Minibinder variants against an archaeal protein-glutamate methylesterase/protein-glutamine glutaminase

Target sequence: MTKTVMVVDDVPDVLTSIVQILDANRYKTIKAKDGQECLEELKVEIPDVILLDIMMPGLTTQEILDNIDRDRRLAEVKIIFMTAIHLLEAEERGLLASQRVVGFIEKPFSIKRMLDAIEKNT

Starting binder sequence: SEKIEGYKRKARRLFPQVERVARRLARHIAAGGAAMRPKVYEDRRELTDLIGRYVLALQMVPYLEERERRQ

The predicted pose of the binder on its target:
Amino acid sequence: MTKTVMVVDDVPDVLTSIVQILDANRYKTIKAKDGQECLEELKVEIPDVILLDIMMPGLTTQEILDNIDRDRRLAEVKIIFMTAIHLLEAEERGLLASQRVVGFIEKPFSIKRMLDAIEKNT
Amino acid sequence: SEKIEGYKRKARRLFPQVERVARRLARHIAAGGAAMRPKVYEDRRELTDLIGRYVLALQMVPYLEERERRQ
């Protein structure tokens, strides 16, 4: 059964490269360049996992989480953060409190770590 | 392959950009003071993005080479 991964990152090179890796590993991929596009795509298609960059300033990572939490269609969606911010900062912001957050990957990341995290949670 | 060569070219293009922003950041830090804080913040963000793009491009080359060898 083909698993679907959404990738949310505002850097086009990162999105392109991750899509190539995921396609090569037989995942279906949804891309979004920011939080607004992420929420719009979630209205159309439900991924199994979201690779989510923590966006600055003032969005709205919490707003994304809140929108997902309010949508019962998305109850089983898991989130892996993949971001340049340090784990302690994410913890202080309360971003790791949700049960749907199943992983945290600091950038720069290894391809193997990314794929292992996705496989574990799909 | 064309994908592999594309990532090699991207890495070559990104390295000078990393170097230029790193030097600019160093200058703003050395200048110091409250007036430089926004510039230091902006430079750190840009540098972090450039480094991430560079490191990923460097990883894609051996990753794709290995997959082609297994074929």
């Amino acid at each position: 059964m083909t698993k679907t991964v959404m990738v949310v990152d505002d850097v086009p090179d990162v999105l392109t490269s991750i899509v190539q890796i995921l396609d090569a590993n037989r995942y279906k991929t949804i891309k979004a360049k920011d939080g607004q596009e992420c929420l719009e795509e979630l209205k159309v298609e439900i991924p199994d996992v979201i690779l989510l960059d923590i966006m600055m300033p003032g969005l709205t990572t919490q707003e994304i989480l809140d929108n997902i939490d309010r949508d019962r269609r998305l109850a089983e969606v898991k989130i892996i953060f993949m971001t340049a911010i340090h784990l302690l900062e994410a913890e202080e912001r309360g971003l790791l409190a949700s049960q749907r957050v199943v992983g945290f990957i600091e950038k720069p990341f290894s391809i193997k770590r990314m794929l292992d995290a996705i496989e574990k949670n799909t | 392959s064309e994908k592999i060569e594309g990532y090699k070219r991207k890495a070559r293009r990104l390295f000078p950009q990393v170097e230029r922003v790193a030097r600019r950041l160093a200058r703003h830090i050395a200048a110091g003071g409250a007036a430089m804080r926004p510039k230091v913040y902006e430079d750190r963000r840009e540098l972090t993005d450039l480094i991430g793009r560079y490191v990923l491009a460097l990883q894609m080359v051996p990753y794709l080479e290995e997959r082609e060898r297994r074929q």

The target was an archaeal protein-glutamate methylesterase/protein-glutamine glutaminase, possibly a single domain of it. The 71-residue binder used its first two helices to cover a helical stretch of the target from D13 to N25, along with loop residues including V11, P108, F109 and I111. All structures and binding effects were computed rather than measured, and may be mistaken. Each candidate was made from, and compared with, the best design up to that point, called the working design.

Candidate 1 swapped K to Y at position 10 and M to Q at position 60, and predicted binding was much weaker. Binder K10 had formed a salt bridge with target D13, while M60 had rested against target S17 and I21. The variant could not be placed reliably, so either the lost charge or the more polar side chain at 60 may have been responsible.

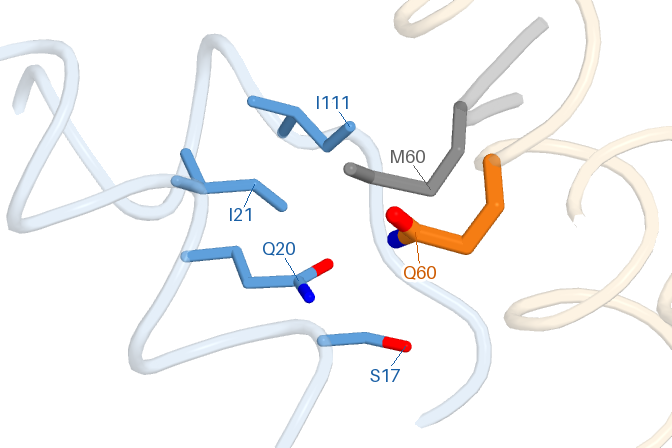
M to Q at position 60, with the old side chain in gray, the new one in orange and target S17, Q20, I21 and I111 in blue. Each close-up shows one of several predicted models, with close polar atoms joined by dashes; a bond that most other predictions lack is treated as absent in the text.

Candidate 2 combined R to M at position 53 with L to E at position 56. The predicted effect was strongly negative, and no dependable binding arrangement emerged. Binder R53 had paired with target D13, and L56 had sat against target V14, S17 and F109. Breaking the charge pair and putting an acid in largely nonpolar surroundings were both plausible costs.

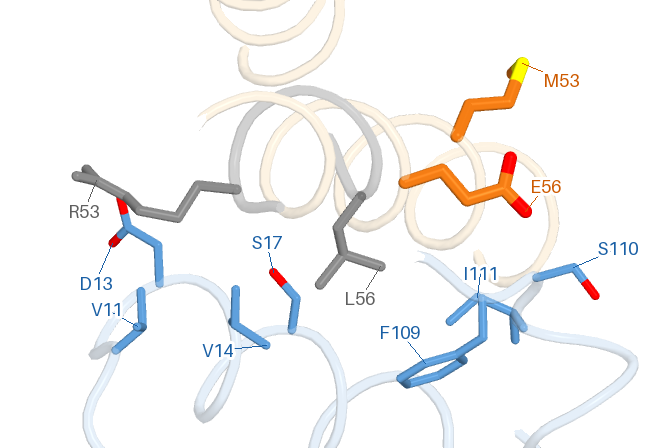
L to E at position 56 and R to M at position 53, with target V11, D13, V14, S17 and F109.

In candidate 3, Y to F at position 63 made predicted binding much stronger. The ring, on the binder's second helix, lost its hydrogen bond to target N25 but kept target I21 and I111 and also reached A24. This nonpolar patch appeared to suit a ring without a hydroxyl. The candidate became the working design.

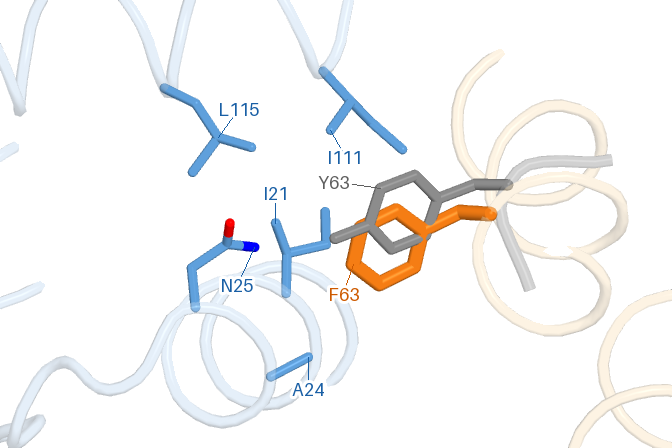
Y to F at position 63, beside target I21, A24, N25 and I111.

Candidate 4 carried R to Y at position 53, with a negative predicted effect. The tyrosine kept contact with target V11 and added V14, but the salt bridge to target D13 was gone, and binder K10 no longer lay as closely against D13. The added nonpolar contact apparently did not repay those losses.

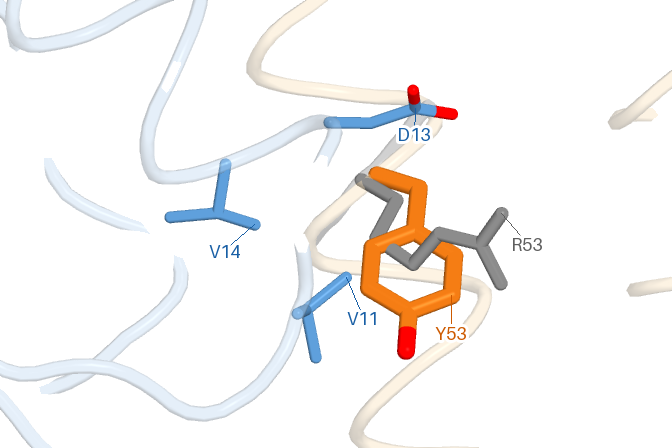
R to Y at position 53, with target V11, D13 and V14.

Candidate 5 paired Y to S at position 7 with M to H at position 60 and gave much weaker predicted binding. Binder Y7 had hydrogen-bonded to target S17 and Q20. Serine may have been too short to reach them, and histidine too polar or rigid beside target I21, but the modelled complex was too uncertain to tell.

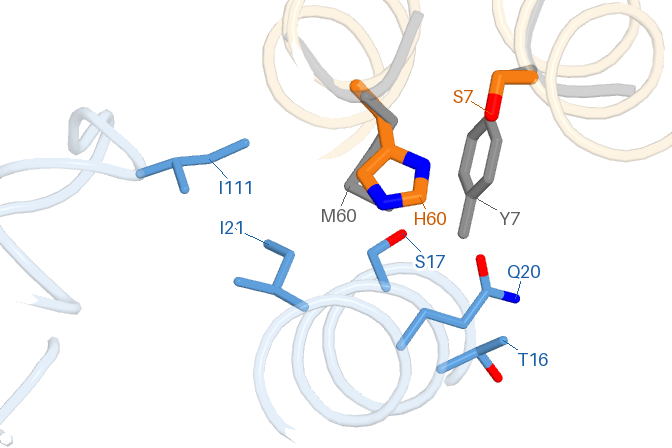
M to H at position 60 and Y to S at position 7, overlaid on the earlier design's pose, with target S17, Q20 and I21.

For candidate 6, R to Q at position 45 and F to K at position 63, the predicted effect was strongly negative. Binder R45 had touched target M55, and F63 had covered target I21, A24 and I111. No trustworthy new contacts were obtained. A charge on that nonpolar patch was a likely penalty, although the swaps were not separated.

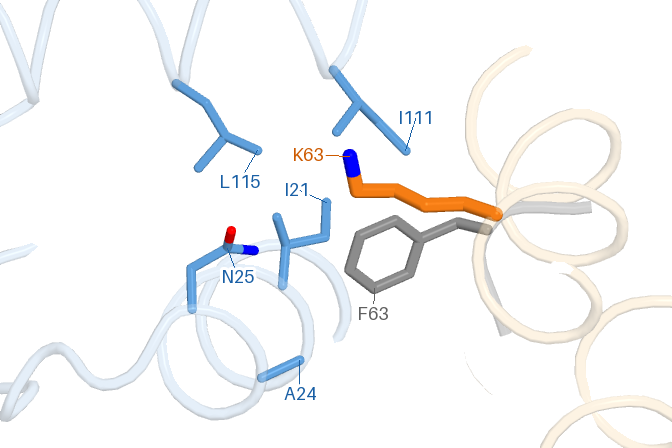
F to K at position 63, overlaid on the earlier design's pose, with target I21, A24, N25 and I111.

Candidate 7 swapped L to Y at position 56. Predicted binding was much weaker, and the binder's placement became uncertain. The space that leucine had filled among target V14, S17 and F109 probably could not accept a large ring with a polar tip.

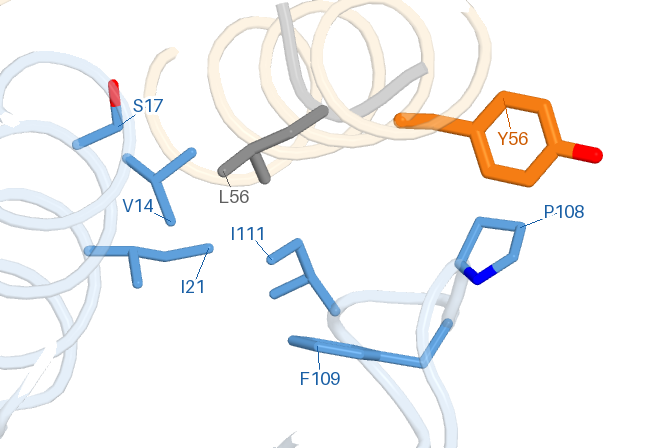
L to Y at position 56, among target V14, S17, I21 and F109.

With R to H at position 53 and M to L at position 60, candidate 8 had much weaker predicted binding and no well-defined complex. Histidine, short and mostly neutral, was unlikely to preserve the salt bridge to target D13. Branched leucine may also have fitted against target S17 and I21 less well than flexible methionine.

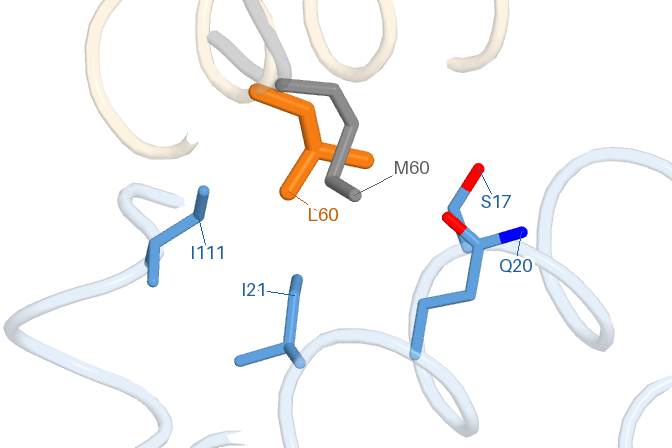
M to L at position 60, overlaid on the earlier design's pose, with target S17, Q20 and I21.

Candidate 9 combined Y to Q at position 7 with R to I at position 45, and the predicted effect was positive. Binder Q7 kept the hydrogen bond to target S17 but let go of Q20. Binder I45 retained target M55 and added A84 and I85, nonpolar loop residues that plausibly suited isoleucine better than arginine. Elsewhere, binder Y41 gained a hydrogen bond to target E89 and binder D49 a salt bridge to target K107, while binder R53 lost its bridge to target D13 and L56 its contact with target F109. Neither swap could be credited alone, and both entered the working design.

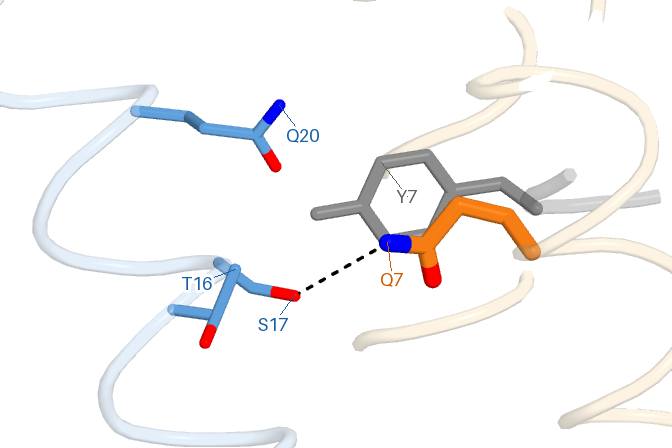
Y to Q at position 7, with target T16, S17 and Q20.

Candidate 10 swapped K to L at position 10 and R to L at position 67, giving stronger predicted binding. Binder L10 still lay against target D13 without a salt bridge, and binder R53 regained its own bridge to that residue. Binder L67 touched target A24 as arginine had, perhaps a better match for its methyl group. The contacts explained the gain only in part. Both swaps were carried forward.

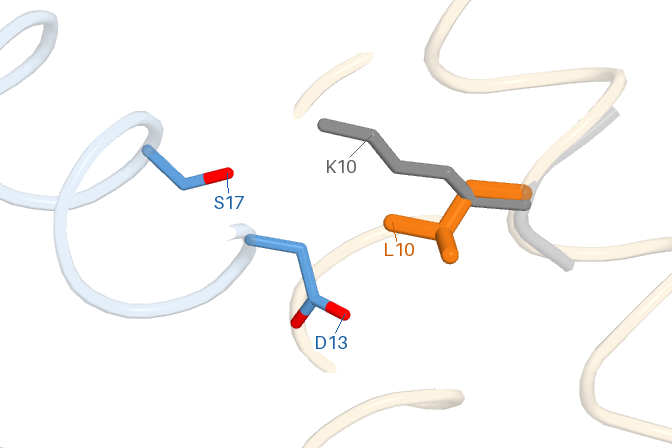
K to L at position 10, with target D13 and S17.

In candidate 11, D to W at position 49 and M to S at position 60 had a strongly negative predicted effect, leaving the binding geometry unresolved. Tryptophan could not replace the salt bridge to target K107, and serine was probably too small to span target S17, Q20 and I21 as methionine had.

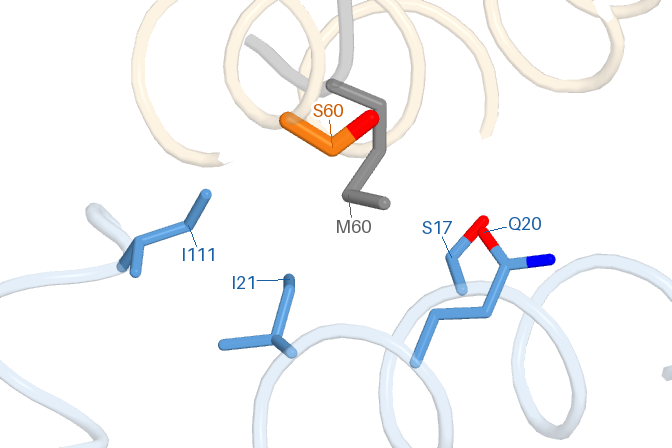
M to S at position 60, with target S17, Q20, I21 and I111.

Candidate 12, with Q to R at position 7 and Q to E at position 17, left predicted binding essentially unchanged. Binder R7 hydrogen-bonded to target Q20 as well as S17, while binder position 17 made no lasting target contact in either form. Binder R44 also gained a hydrogen bond to target H86. The extra bonds brought no evident net benefit, and the swaps were not kept.

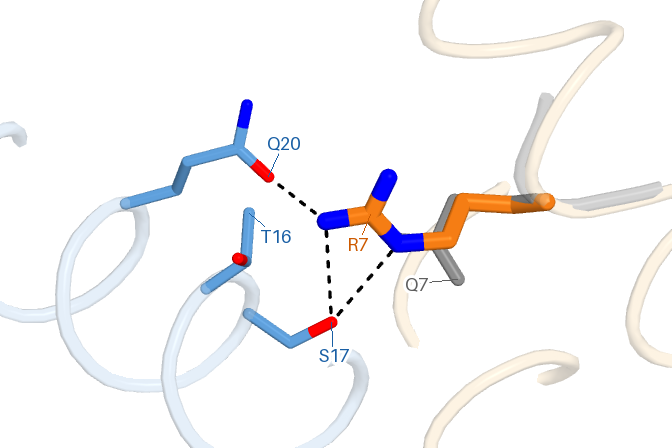
Q to R at position 7, with target T16, S17 and Q20.

Candidate 13 swapped L to T at position 56, and predicted binding was much weaker. Its contacts could not be assigned with confidence. Shorter and more polar, threonine presumably failed to fill the space that leucine had occupied against target V14 and S17.

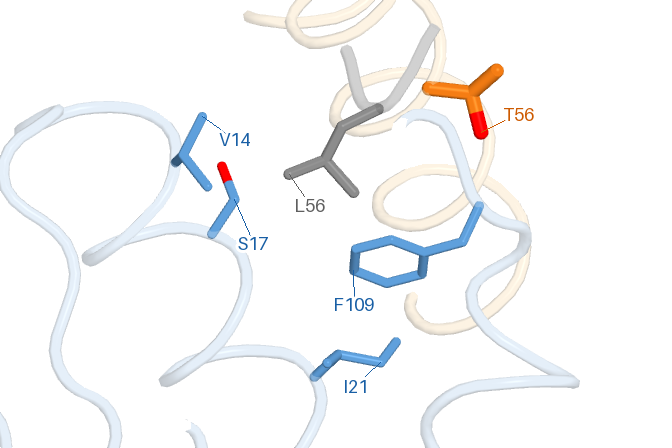
L to T at position 56, with target V14, S17, I21 and F109.

For candidate 14, D to E at position 49, the predicted effect was about neutral. Glutamate reached target A84, but both acids paired with target K107 and lay near the like charge of target D53, so the electrostatic balance probably changed little. The working design kept aspartate.

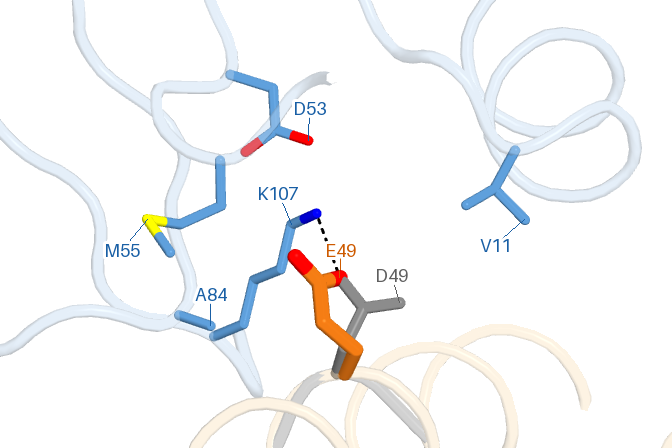
D to E at position 49, with target D53, A84 and K107.

Candidate 15 paired I to V at position 45 with F to I at position 63. Predicted binding was weaker. Binder V45 lost target M55 and I85 and only grazed A84, while binder I63 kept target I111 but lost I21 and A24. Both smaller side chains covered less nonpolar surface, so either could have contributed.

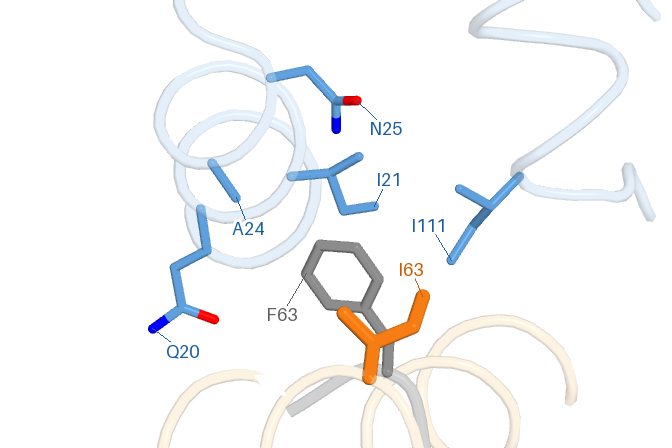
F to I at position 63, with target I21, A24 and I111.

In candidate 16, D to G at position 49 and L to F at position 56 produced a strongly negative predicted effect. Glycine removed the salt bridge to target K107 and may have loosened the binder's second helix. Binder F56 left target V14 and spread over S17, I18, I21, F109 and I111, while binder I45 lost target M55. Despite its broader reach, the ring may have disturbed the seating of the helix.

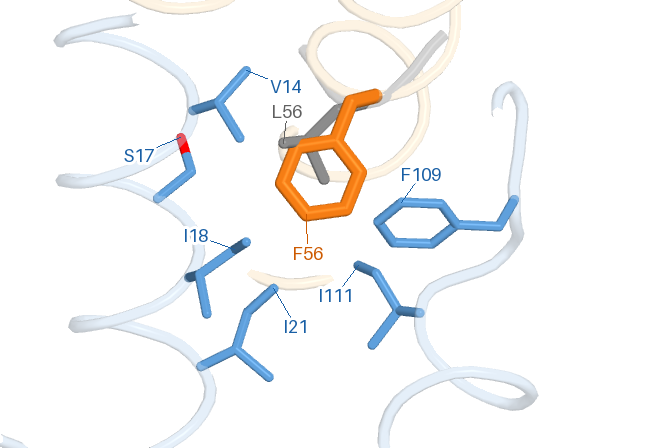
L to F at position 56, among target V14, S17, I18, I21, F109 and I111.

Candidate 17 swapped L to Q at position 10 and I to Y at position 45, and predicted binding was weaker. Binder Q10 added a hydrogen bond to target D13. Binder Y45 kept target A84 and I85 but lost M55, and binder T48 lost contact with target K107. A poorer fit at these loops may have outweighed the new bond.

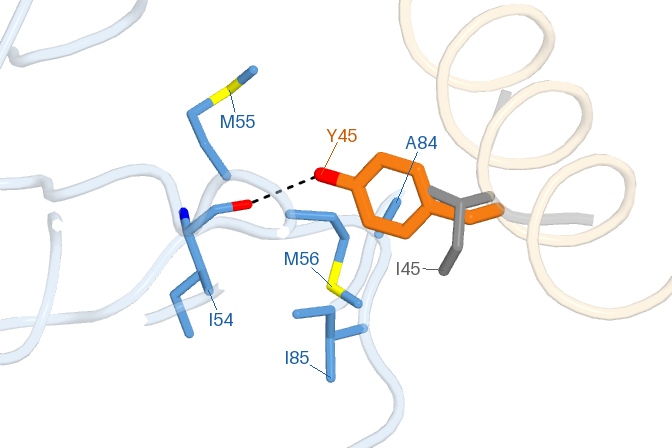
I to Y at position 45, with target M55, A84 and I85.

The best design overall was candidate 10, with much stronger predicted binding than the start. It carried Y to Q at position 7, K to L at position 10, R to I at position 45, Y to F at position 63 and R to L at position 67.

Final binder sequence: SEKIEGQKRLARRLFPQVERVARRLARHIAAGGAAMRPKVYEDRIELTDLIGRYVLALQMVPFLEELERRQ

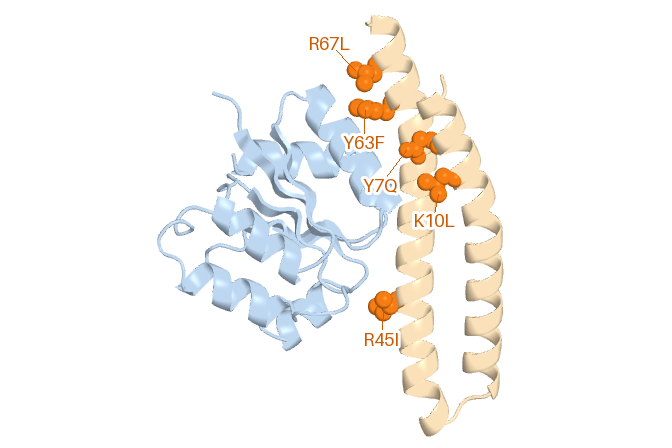
The whole final complex, with the target in pale blue, the binder in pale orange and side chains that differ from the start as orange spheres.

The predictions favored an interface carried mainly by well-fitted nonpolar side chains on the binder's second helix. The clearest preferences were phenylalanine at 63, over target I21, A24 and I111, and leucine at 56, against target V14 and S17. Methionine at 60, beside target I21, and isoleucine at 45, against target M55, A84 and I85, were also favored, although these positions changed only in paired swaps. The same caution applied to leucines at 10 and 67. Among polar residues, the predictions favored arginine at 53 near target D13, and accepted either acid at 49 near target K107 and glutamine or arginine at 7 near target S17. They argued against a ring, a small polar residue or a charge at 56, against tyrosine or lysine at 63, and against replacing M60 or shrinking the side chains at 45 and 63.